Designing a nanobody against a phage head vertex assembly chaperone

The target is the head vertex assembly chaperone from an unclassified Caudoviricetes virus.

Target sequence: MNLETFEETIHDQLTRLGGEVVSTVKPETRGYTVKLSVDSDMYDVTKFYTESDVATYSPQLVRAQVTNLYKALCQKVLDRNVGEGVLCLM

Starting nanobody, numbered sequentially along the chain: QVQLQESGGGLVQAGGSLRLSCAASGTITSILVSGWYRQAPGKEREFVATINSKGRTYYADSVKGRFTISRDNAKNTVYLQMNSLKPEDTAVYYCAVRVKGENAQAYWGQGTQVTVSS

Backbone model:
């Protein structure tokens, strides 16, 4: 997919998952770093995508990868105590 | 173990209202967050609304202003008031809770059908 569709796929998936999670896609020398974060970057998770990954991956694969990142982020928040912002159920 | 029982689903005409309830029972520890998700035929399950232990709420953009999540802690029950229903709201609605614990566990209900006719 092109970069615009890649960014839209990530954002749309996070909207479906819920929980006020913010995504960023940072250009790097040979690809992109995707970061999911909450609480003004207090908690984050990242995944690196090469330019070839973005070009060749299906939206379905990227949605699955984003869901796994989201679950990892939610676990970091849950290891901290209740009531501090993230509303993760997934 | 926590069991969740949804109720309040059914058939309603567009513009109508329904109120969903989700009663939690069993060995209930601290509930960290409760919420509602929905799944339409041929679509992925999607977020609708959540409420945390401090009463903070969060809604999907598609339901803001029409749906209200609330809870009654004495009854371990969470509610979804659905107003101005649209055919696009037709789905199976699932409640879920996440309880505090060593591996903070999410529990899901069996779902309740909501059908909005035009």
């Amino acid at each position: 997919m092109n970069l615009e569709t890649f960014e839209e796929t990530i954002h749309d998936q996070l909207t479906r998952l819920g929980g006020e999670v913010v995504s960023t896609v940072k250009p790097e020398t040979r690809g992109y770093t995707v970061k999911l974060s909450v609480d003004s970057d207090m908690y984050d998770v990242t995944k690196f995508y090469t330019e070839s990954d973005v070009a060749t991956y299906s939206p379905q694969l990227v949605r699955a990868q984003v869901t796994n990142l989201y679950k990892a982020l939610c676990q970091k928040v849950l290891d901290r105590n209740v009531g501090e912002g993230v509303l993760c159920l997934m | 173990q926590v069991q969740l029982q949804e109720s309040g689903g059914g058939l309603v005409q567009a513009g109508g209202s329904l109120r969903l309830s989700c009663a939690a029972s069993g060995t209930i520890t601290s509930i960290l967050v409760s919420g509602w998700y929905r799944q339409a035929p041929g679509k992925e399950r999607e977020f609708v609304a959540t409420i945390n232990s401090k009463g903070r709420t969060y809604y999907a953009d598609s339901v803001k202003g029409r749906f209200t999540i609330s809870r009654d802690n004495a009854k371990n029950t969470v509610y979804l008031q659905m107003n101005s229903l649209k055919p696009e709201d037709t789905a199976v609605y699932y409640c879920a809770v996440r309880v505090k614990g060593e591996n903070a566990q999410a529990y899901w209900g069996q779902g309740t059908q909501v059908t909005v006719s035009s």

All structures and outcomes here come from computation, and none was measured in an experiment.

Let's talk about the first mutant, Thr57 to Ala, Tyr58 to Glu and Ala96 to Ser. It is predicted to hurt binding badly compared with the starting design, and it has no reliable bound structure. In the nanobody's CDR2, Thr57 makes no lasting contact, while Tyr58 lies against the target's Glu20 and Leu87. Ala96, in CDR3, rests on the target's Leu89. Glutamate at 58 may repel Glu20, and serine brings a hydroxyl to a greasy contact, but the effects cannot be separated.

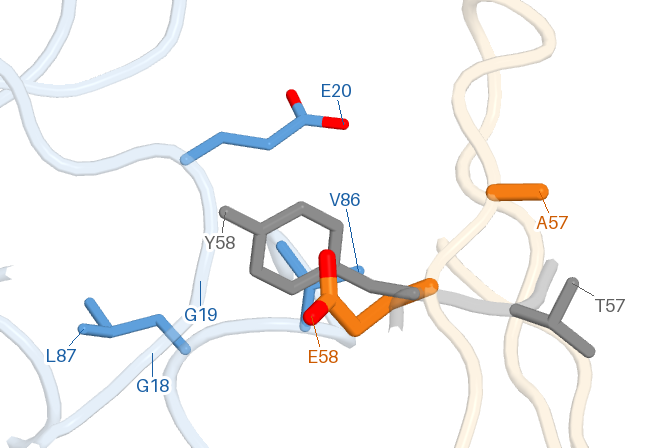
Tyr58 to Glu and Thr57 to Ala near the target's Glu20 and Leu87, with old side chains in gray, new ones in orange and target residues in blue. The close-ups each come from a single predicted structure, whose polar contacts are dashed; only those that persist from model to model count as bonds in the text.

Predicted affinity following Thr50 to Asn and Asn52 to Thr turns out far lower. These CDR2 residues touch the target's Leu89 and Leu87, respectively, and once they are swapped the model cannot place the nanobody with confidence. Both side chains are small and polar, but threonine branches near the backbone and asparagine ends in a flat amide, so shape may matter here.

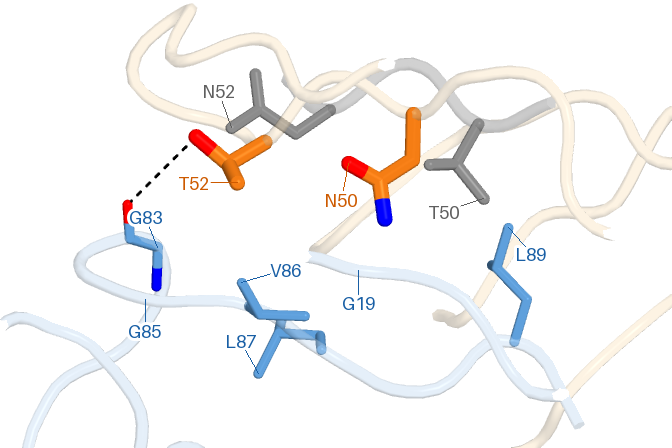
Thr50 to Asn and Asn52 to Thr, with the target's Val86, Leu87 and Leu89.

Basically, Leu32 to Ile, Val33 to Asn and Thr50 to Val push predicted binding sharply downward, leaving the binding mode uncertain. In CDR1, Leu32 only grazes the target's Leu78 and Val82, whereas Val33 nestles against its Leu87 and Leu89. An amide is a poor chemical match for two leucines, which makes Asn33 a plausible culprit, though Val50 also alters a contact with Leu89.

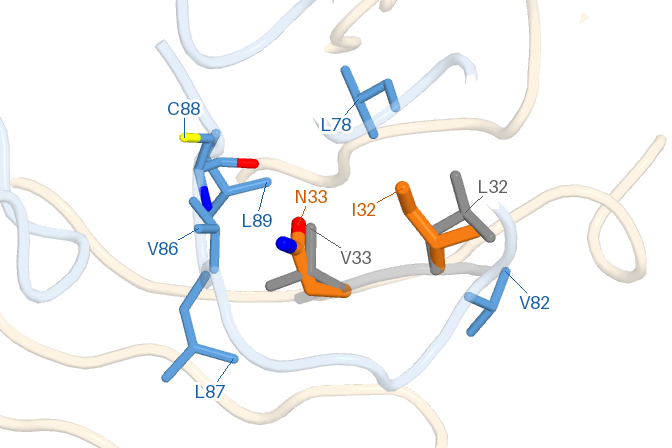
Val33 to Asn and Leu32 to Ile, overlaid on the earlier pose near the target's Leu78, Val82, Leu87 and Leu89.

Assessed alone, Ala104 to Leu gives a binder predicted to underperform the running best, still the starting design, by a wide margin. This CDR3 alanine touches the target's Leu78, and leucine would seem a natural hydrophobic partner. Yet no trustworthy complex emerges, and the contacts do not explain why.

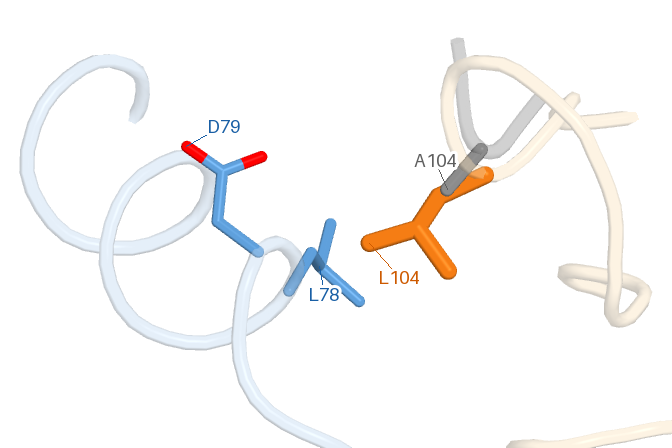
Ala104 to Leu, overlaid on the earlier pose beside the target's Leu78 and Asp79.

The mutant with Lys54 to Arg, Arg56 to Lys and Ala96 to Ser looks like a much worse binder than the running best in the prediction, with no dependable pose. Lys54 has no stable partner, but its CDR2 neighbour Arg56 forms a salt bridge with the target's Glu20. Lysine keeps the charge while losing some reach and the forked group that pairs well with a carboxylate. Ser96, next to the target's Leu89, is again a possible contributor.

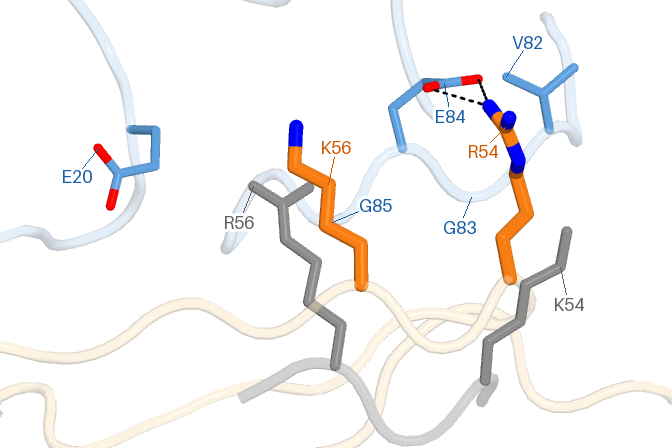
Lys54 to Arg and Arg56 to Lys, with the target's Glu20, Glu84 and Gly85.

Computed scoring of Lys54 to Arg, Tyr58 to Arg and Lys100 to Ser places the mutant far below the running best. Lys100, in CDR3, only brushes the target's Asn81, so Tyr58 is the one substantial contact replaced. Arginine there could in principle pair with the target's Glu20, but the complex is too uncertain to show any such bridge.

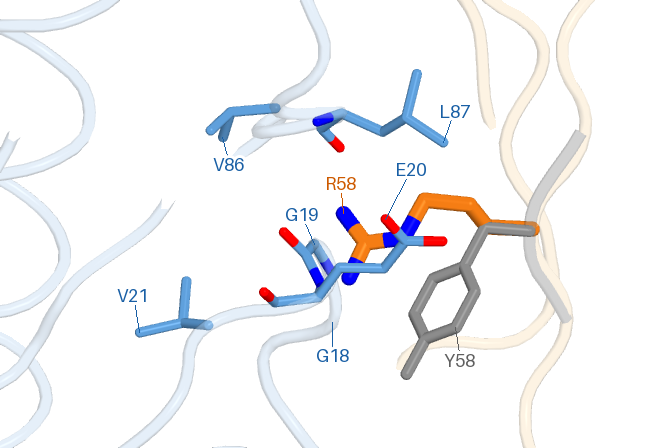
Tyr58 to Arg, overlaid on the earlier pose near the target's Glu20 and Leu87.

Next, let's talk about Ser53 to Lys with Tyr58 to Arg. The pair is expected to hurt binding greatly, again without a settled pose. Ser53 has no regular contact to lose. Arg58 has now appeared in two poor mutants, perhaps because a long positive side chain sits badly so close to the nanobody's own Arg56, though neither mutant tests it alone.

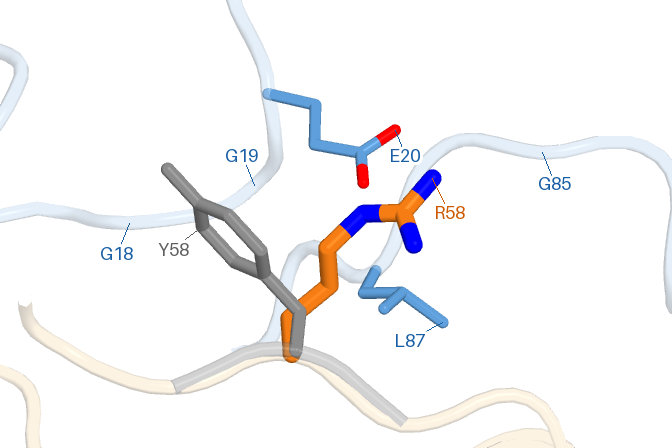
Tyr58 to Arg, overlaid on the earlier pose with the target's Gly19, Glu20 and Leu87.

Modelled affinity following Val33 to Phe and Tyr58 to Gln turns out much lower, and the nanobody's placement is unresolved. Phenylalanine keeps position 33 hydrophobic, but its ring may not fit where valine meets the target's Leu87 and Leu89. Glutamine simultaneously replaces the ring lying on the target's Glu20, so either could be responsible.

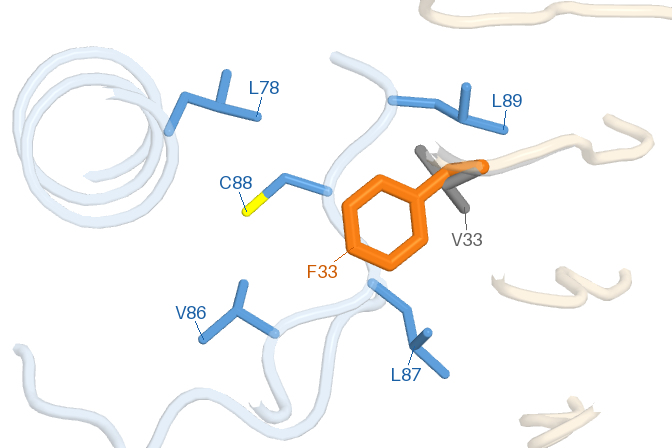
Val33 to Phe, overlaid on the earlier pose beside the target's Leu87 and Leu89.

Basically, Ser34 to Lys drives predicted binding steeply downward, with no credible complex. This CDR1 serine makes only glancing contact with the target's Leu89. Side chains at this position usually point into the nanobody's core, so a long, charged lysine may disturb the fold that supports the binding surface.

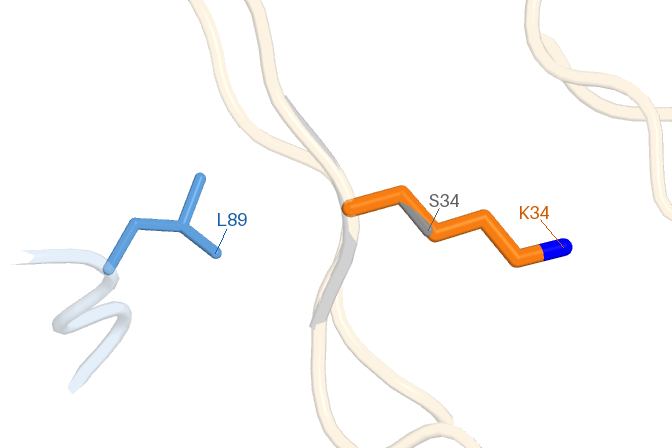
Ser34 to Lys, overlaid on the earlier pose near the target's Leu89.

Assessed next is Gly35 to Leu, and the binder is predicted to fall far short of the running best, with its pose in doubt. Gly35 also just skims the target's Leu89. Having no side chain may be its contribution: glycine leaves room for that leucine, which an added side chain could take away.

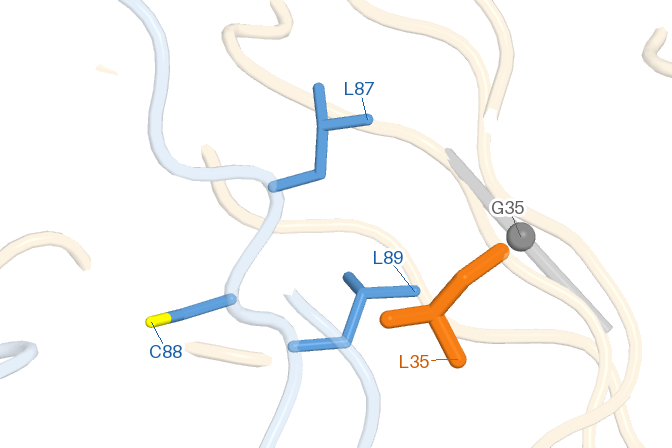
Gly35 to Leu, overlaid on the earlier pose by the target's Leu87, Cys88 and Leu89.

The Arg56 to Gly and Arg98 to Lys mutant looks, by computation, like a far worse binder than the running best, and it finds no convincing placement. Glycine cannot form the salt bridge to the target's Glu20. Arg98, in CDR3, lies along the target's Leu78 and Leu89 and hydrogen bonds to the backbone of Cys88 and Leu89, a network that lysine's single amino group may struggle to reproduce.

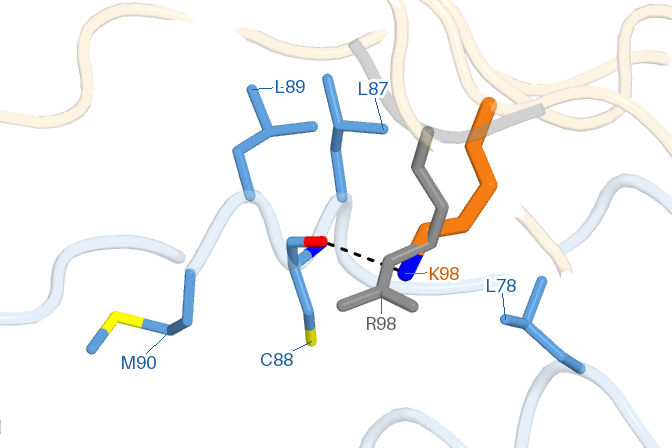
Arg98 to Lys, with the target's Leu78, Cys88 and Leu89.

Scoring of Ala96 to Tyr with Val97 to Ala puts predicted binding well below the running best, with no reliable structure. Ala96 sits against the target's Leu89, which Val97 hardly reaches. Tyrosine may crowd that leucine, and trimming the valine may loosen the base of CDR3. None of the substitutions so far is carried forward.

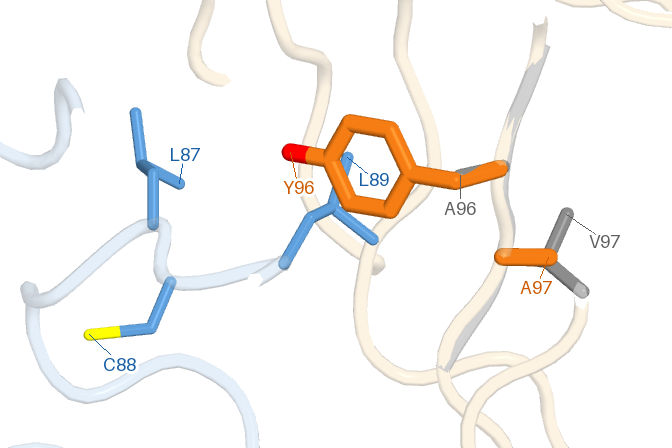
Ala96 to Tyr and Val97 to Ala, overlaid on the earlier pose near the target's Leu87 and Leu89.

Now let's talk about Thr57 to Ile, Tyr58 to Ser and Ala104 to Leu. Together they are predicted to help binding greatly, and this mutant becomes the running best. Ser58 gives up tyrosine's contact with the target's Leu87 but stays against Glu20 and hydrogen bonds to it, as a short hydroxyl side chain is well suited to do. Ile57 lightly touches Glu20, and Leu104 keeps the contact with the target's Leu78.

Elsewhere, the nanobody's Asn52 gains a hydrogen bond to the target's Val86 backbone, Arg56 gains a salt bridge to the target's Asp39, and Tyr37 replaces Phe47 in packing against the target's Leu17. Leu104 fared badly alone, so its effect seems to depend on context, and no one substitution can take the credit.

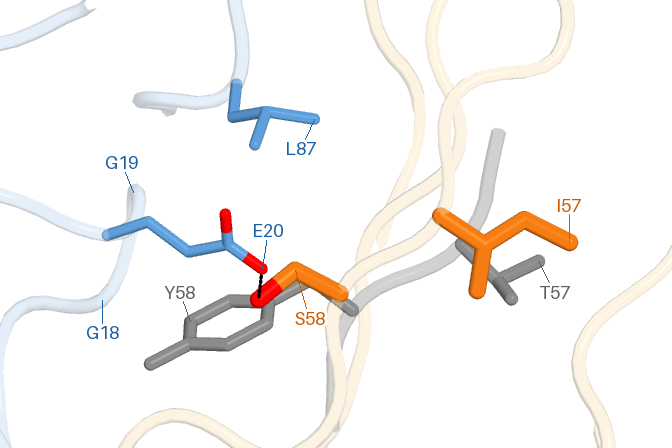
Tyr58 to Ser and Thr57 to Ile, with the target's Glu20 and Leu87.

Predicted affinity following Ser30 to Arg turns out higher, and the substitution joins the running best. Serine at this CDR1 position has no consistent contact, while arginine reaches the target's Glu84 and forms a salt bridge. The nanobody's Ser53 also gains a hydrogen bond to Glu84, and Lys54 settles against the target's Gly85. The single change appears to secure this acidic loop.

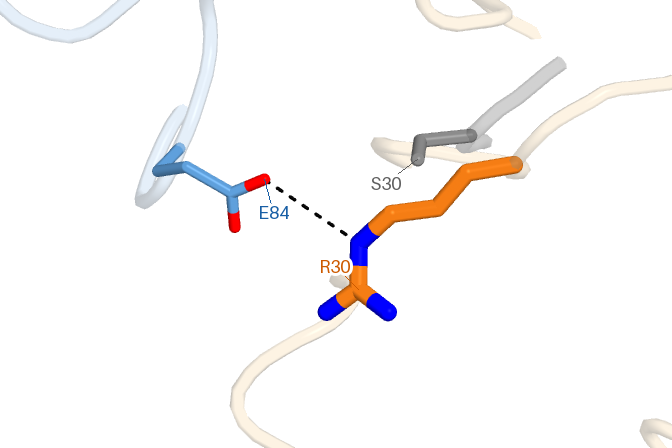
Ser30 to Arg, with the target's Glu84.

Basically, Val33 to Tyr with Gly35 to Val sends expected binding far downward, and the pose becomes unreliable. In the running best, Val33 touches the target's Val86, Leu87 and Leu89, while Gly35 lies at the edge of Leu89. Both substitutions add bulk, so crowding is a reasonable inference, consistent with the earlier Phe33 and Leu35 mutants.

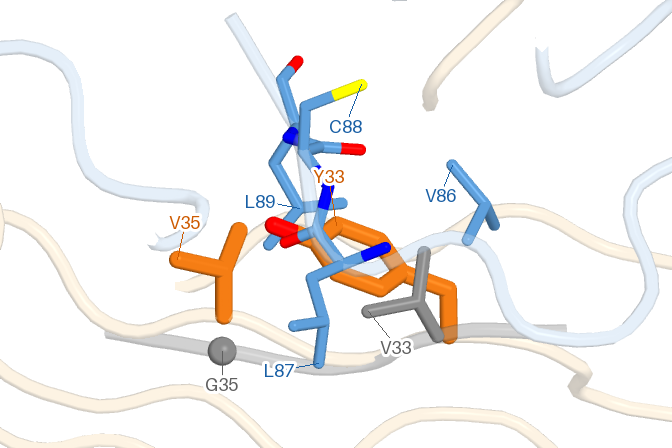
Val33 to Tyr and Gly35 to Val, overlaid on the earlier pose by the target's Val86, Leu87 and Leu89.

Assessed together, Ser34 to Ala and Gln105 to Asp give a binder predicted to outperform the running best, and both are kept. Ala34 grazes the target's Leu89 just as serine did, and position 105 in CDR3 has no lasting contact before or after. Arg56 loses its bridge to the target's Asp39, and Arg98 its hydrogen bond to the Leu89 backbone, so the contacts do not account for the gain. Alanine may simply suit an inward-facing position.

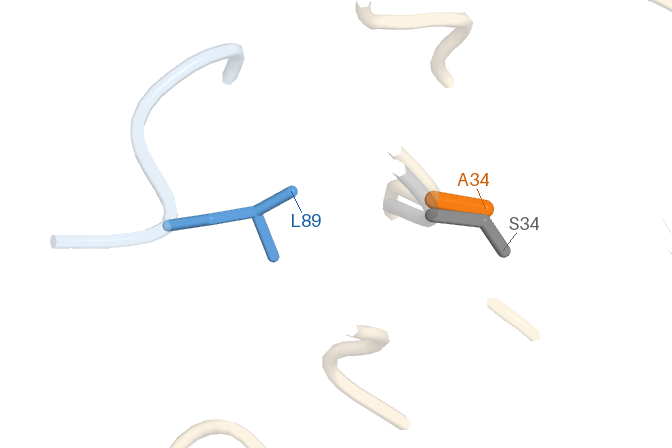
Ser34 to Ala, near the target's Leu89.

The mutant with Thr29 to Ser, Ile57 to Thr and Lys100 to Arg looks like a much worse binder than the running best in the model. Position 29 stays out of contact, and Thr57 only brushes the target's Glu20 and Leu87. Arg100 turns a faint touch on the target's Glu84 into a salt bridge, while the nanobody's Thr50 gains contacts with the target's Leu87 and Leu89, and Phe47 with Leu17.

Against that, Ser53 loses its hydrogen bond to Glu84, Tyr37 its packing on Leu17, and Glu46 its contact with the target's Arg16. Arg100 may compete for an already engaged glutamate, or Ile57 may matter more than its light contact suggests. A new salt bridge does not guarantee a better prediction.

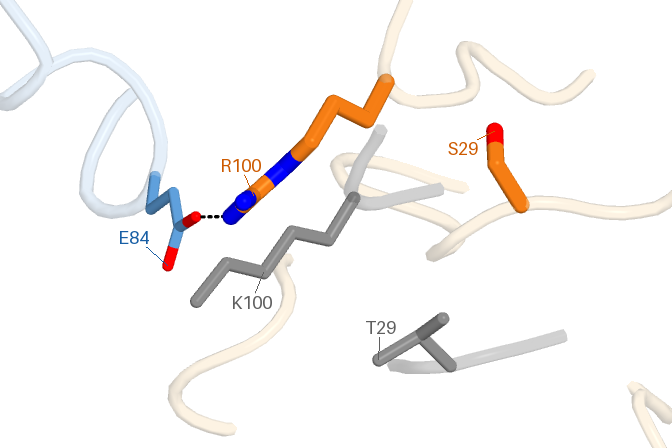
Lys100 to Arg and Thr29 to Ser, with the target's Glu84.

The best design overall carries Ser30 to Arg, Ser34 to Ala, Thr57 to Ile, Tyr58 to Ser, Ala104 to Leu and Gln105 to Asp. It is predicted to bind far better than the starting nanobody, with a confidently modelled interface.

Final sequence: QVQLQESGGGLVQAGGSLRLSCAASGTITRILVAGWYRQAPGKEREFVATINSKGRISYADSVKGRFTISRDNAKNTVYLQMNSLKPEDTAVYYCAVRVKGENLDAYWGQGTQVTVSS

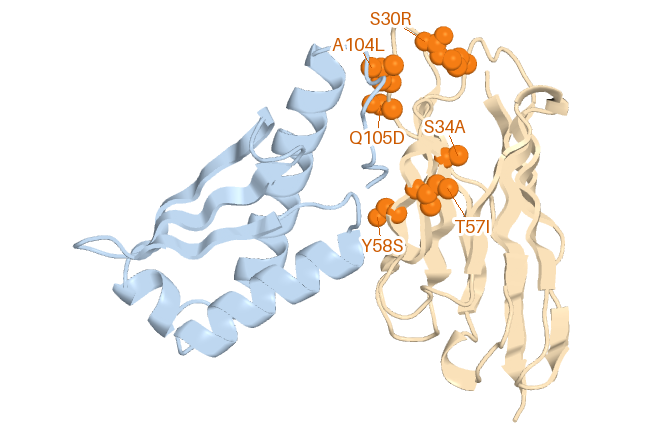
The whole final complex, with the target in pale blue, the nanobody in pale orange and side chains that differ from the start as orange spheres.

The predictions favor a close hydrophobic fit around the target's loop from Val86 to Met90. The nanobody supplies it through compact Val33 and Ala96, with Ala106 and the framework aromatics Tyr37 and Trp108, while Ala34 and Gly35 stay small. Asn52 and Arg98 hydrogen bond to that loop's backbone. On the target's helices, Leu78 meets Arg98 and Leu104, the latter favored only in combination, while Arg16 and Leu17 are held by the framework's Tyr37, Glu44, Glu46 and Phe47.

The target's two contacted glutamates each favor an arginine and a serine: Arg56 and Ser58 for Glu20, and Arg30 and Ser53 for Glu84. The predictions argue most directly against lysine at 34 and leucine at 35. On the weaker evidence of combined substitutions, they also discourage bulky or polar replacements at 33 and 96, long polar or charged side chains at 58, changing the Thr50 and Asn52 pair, replacing Arg56 or Arg98, and aiming another arginine at Glu84.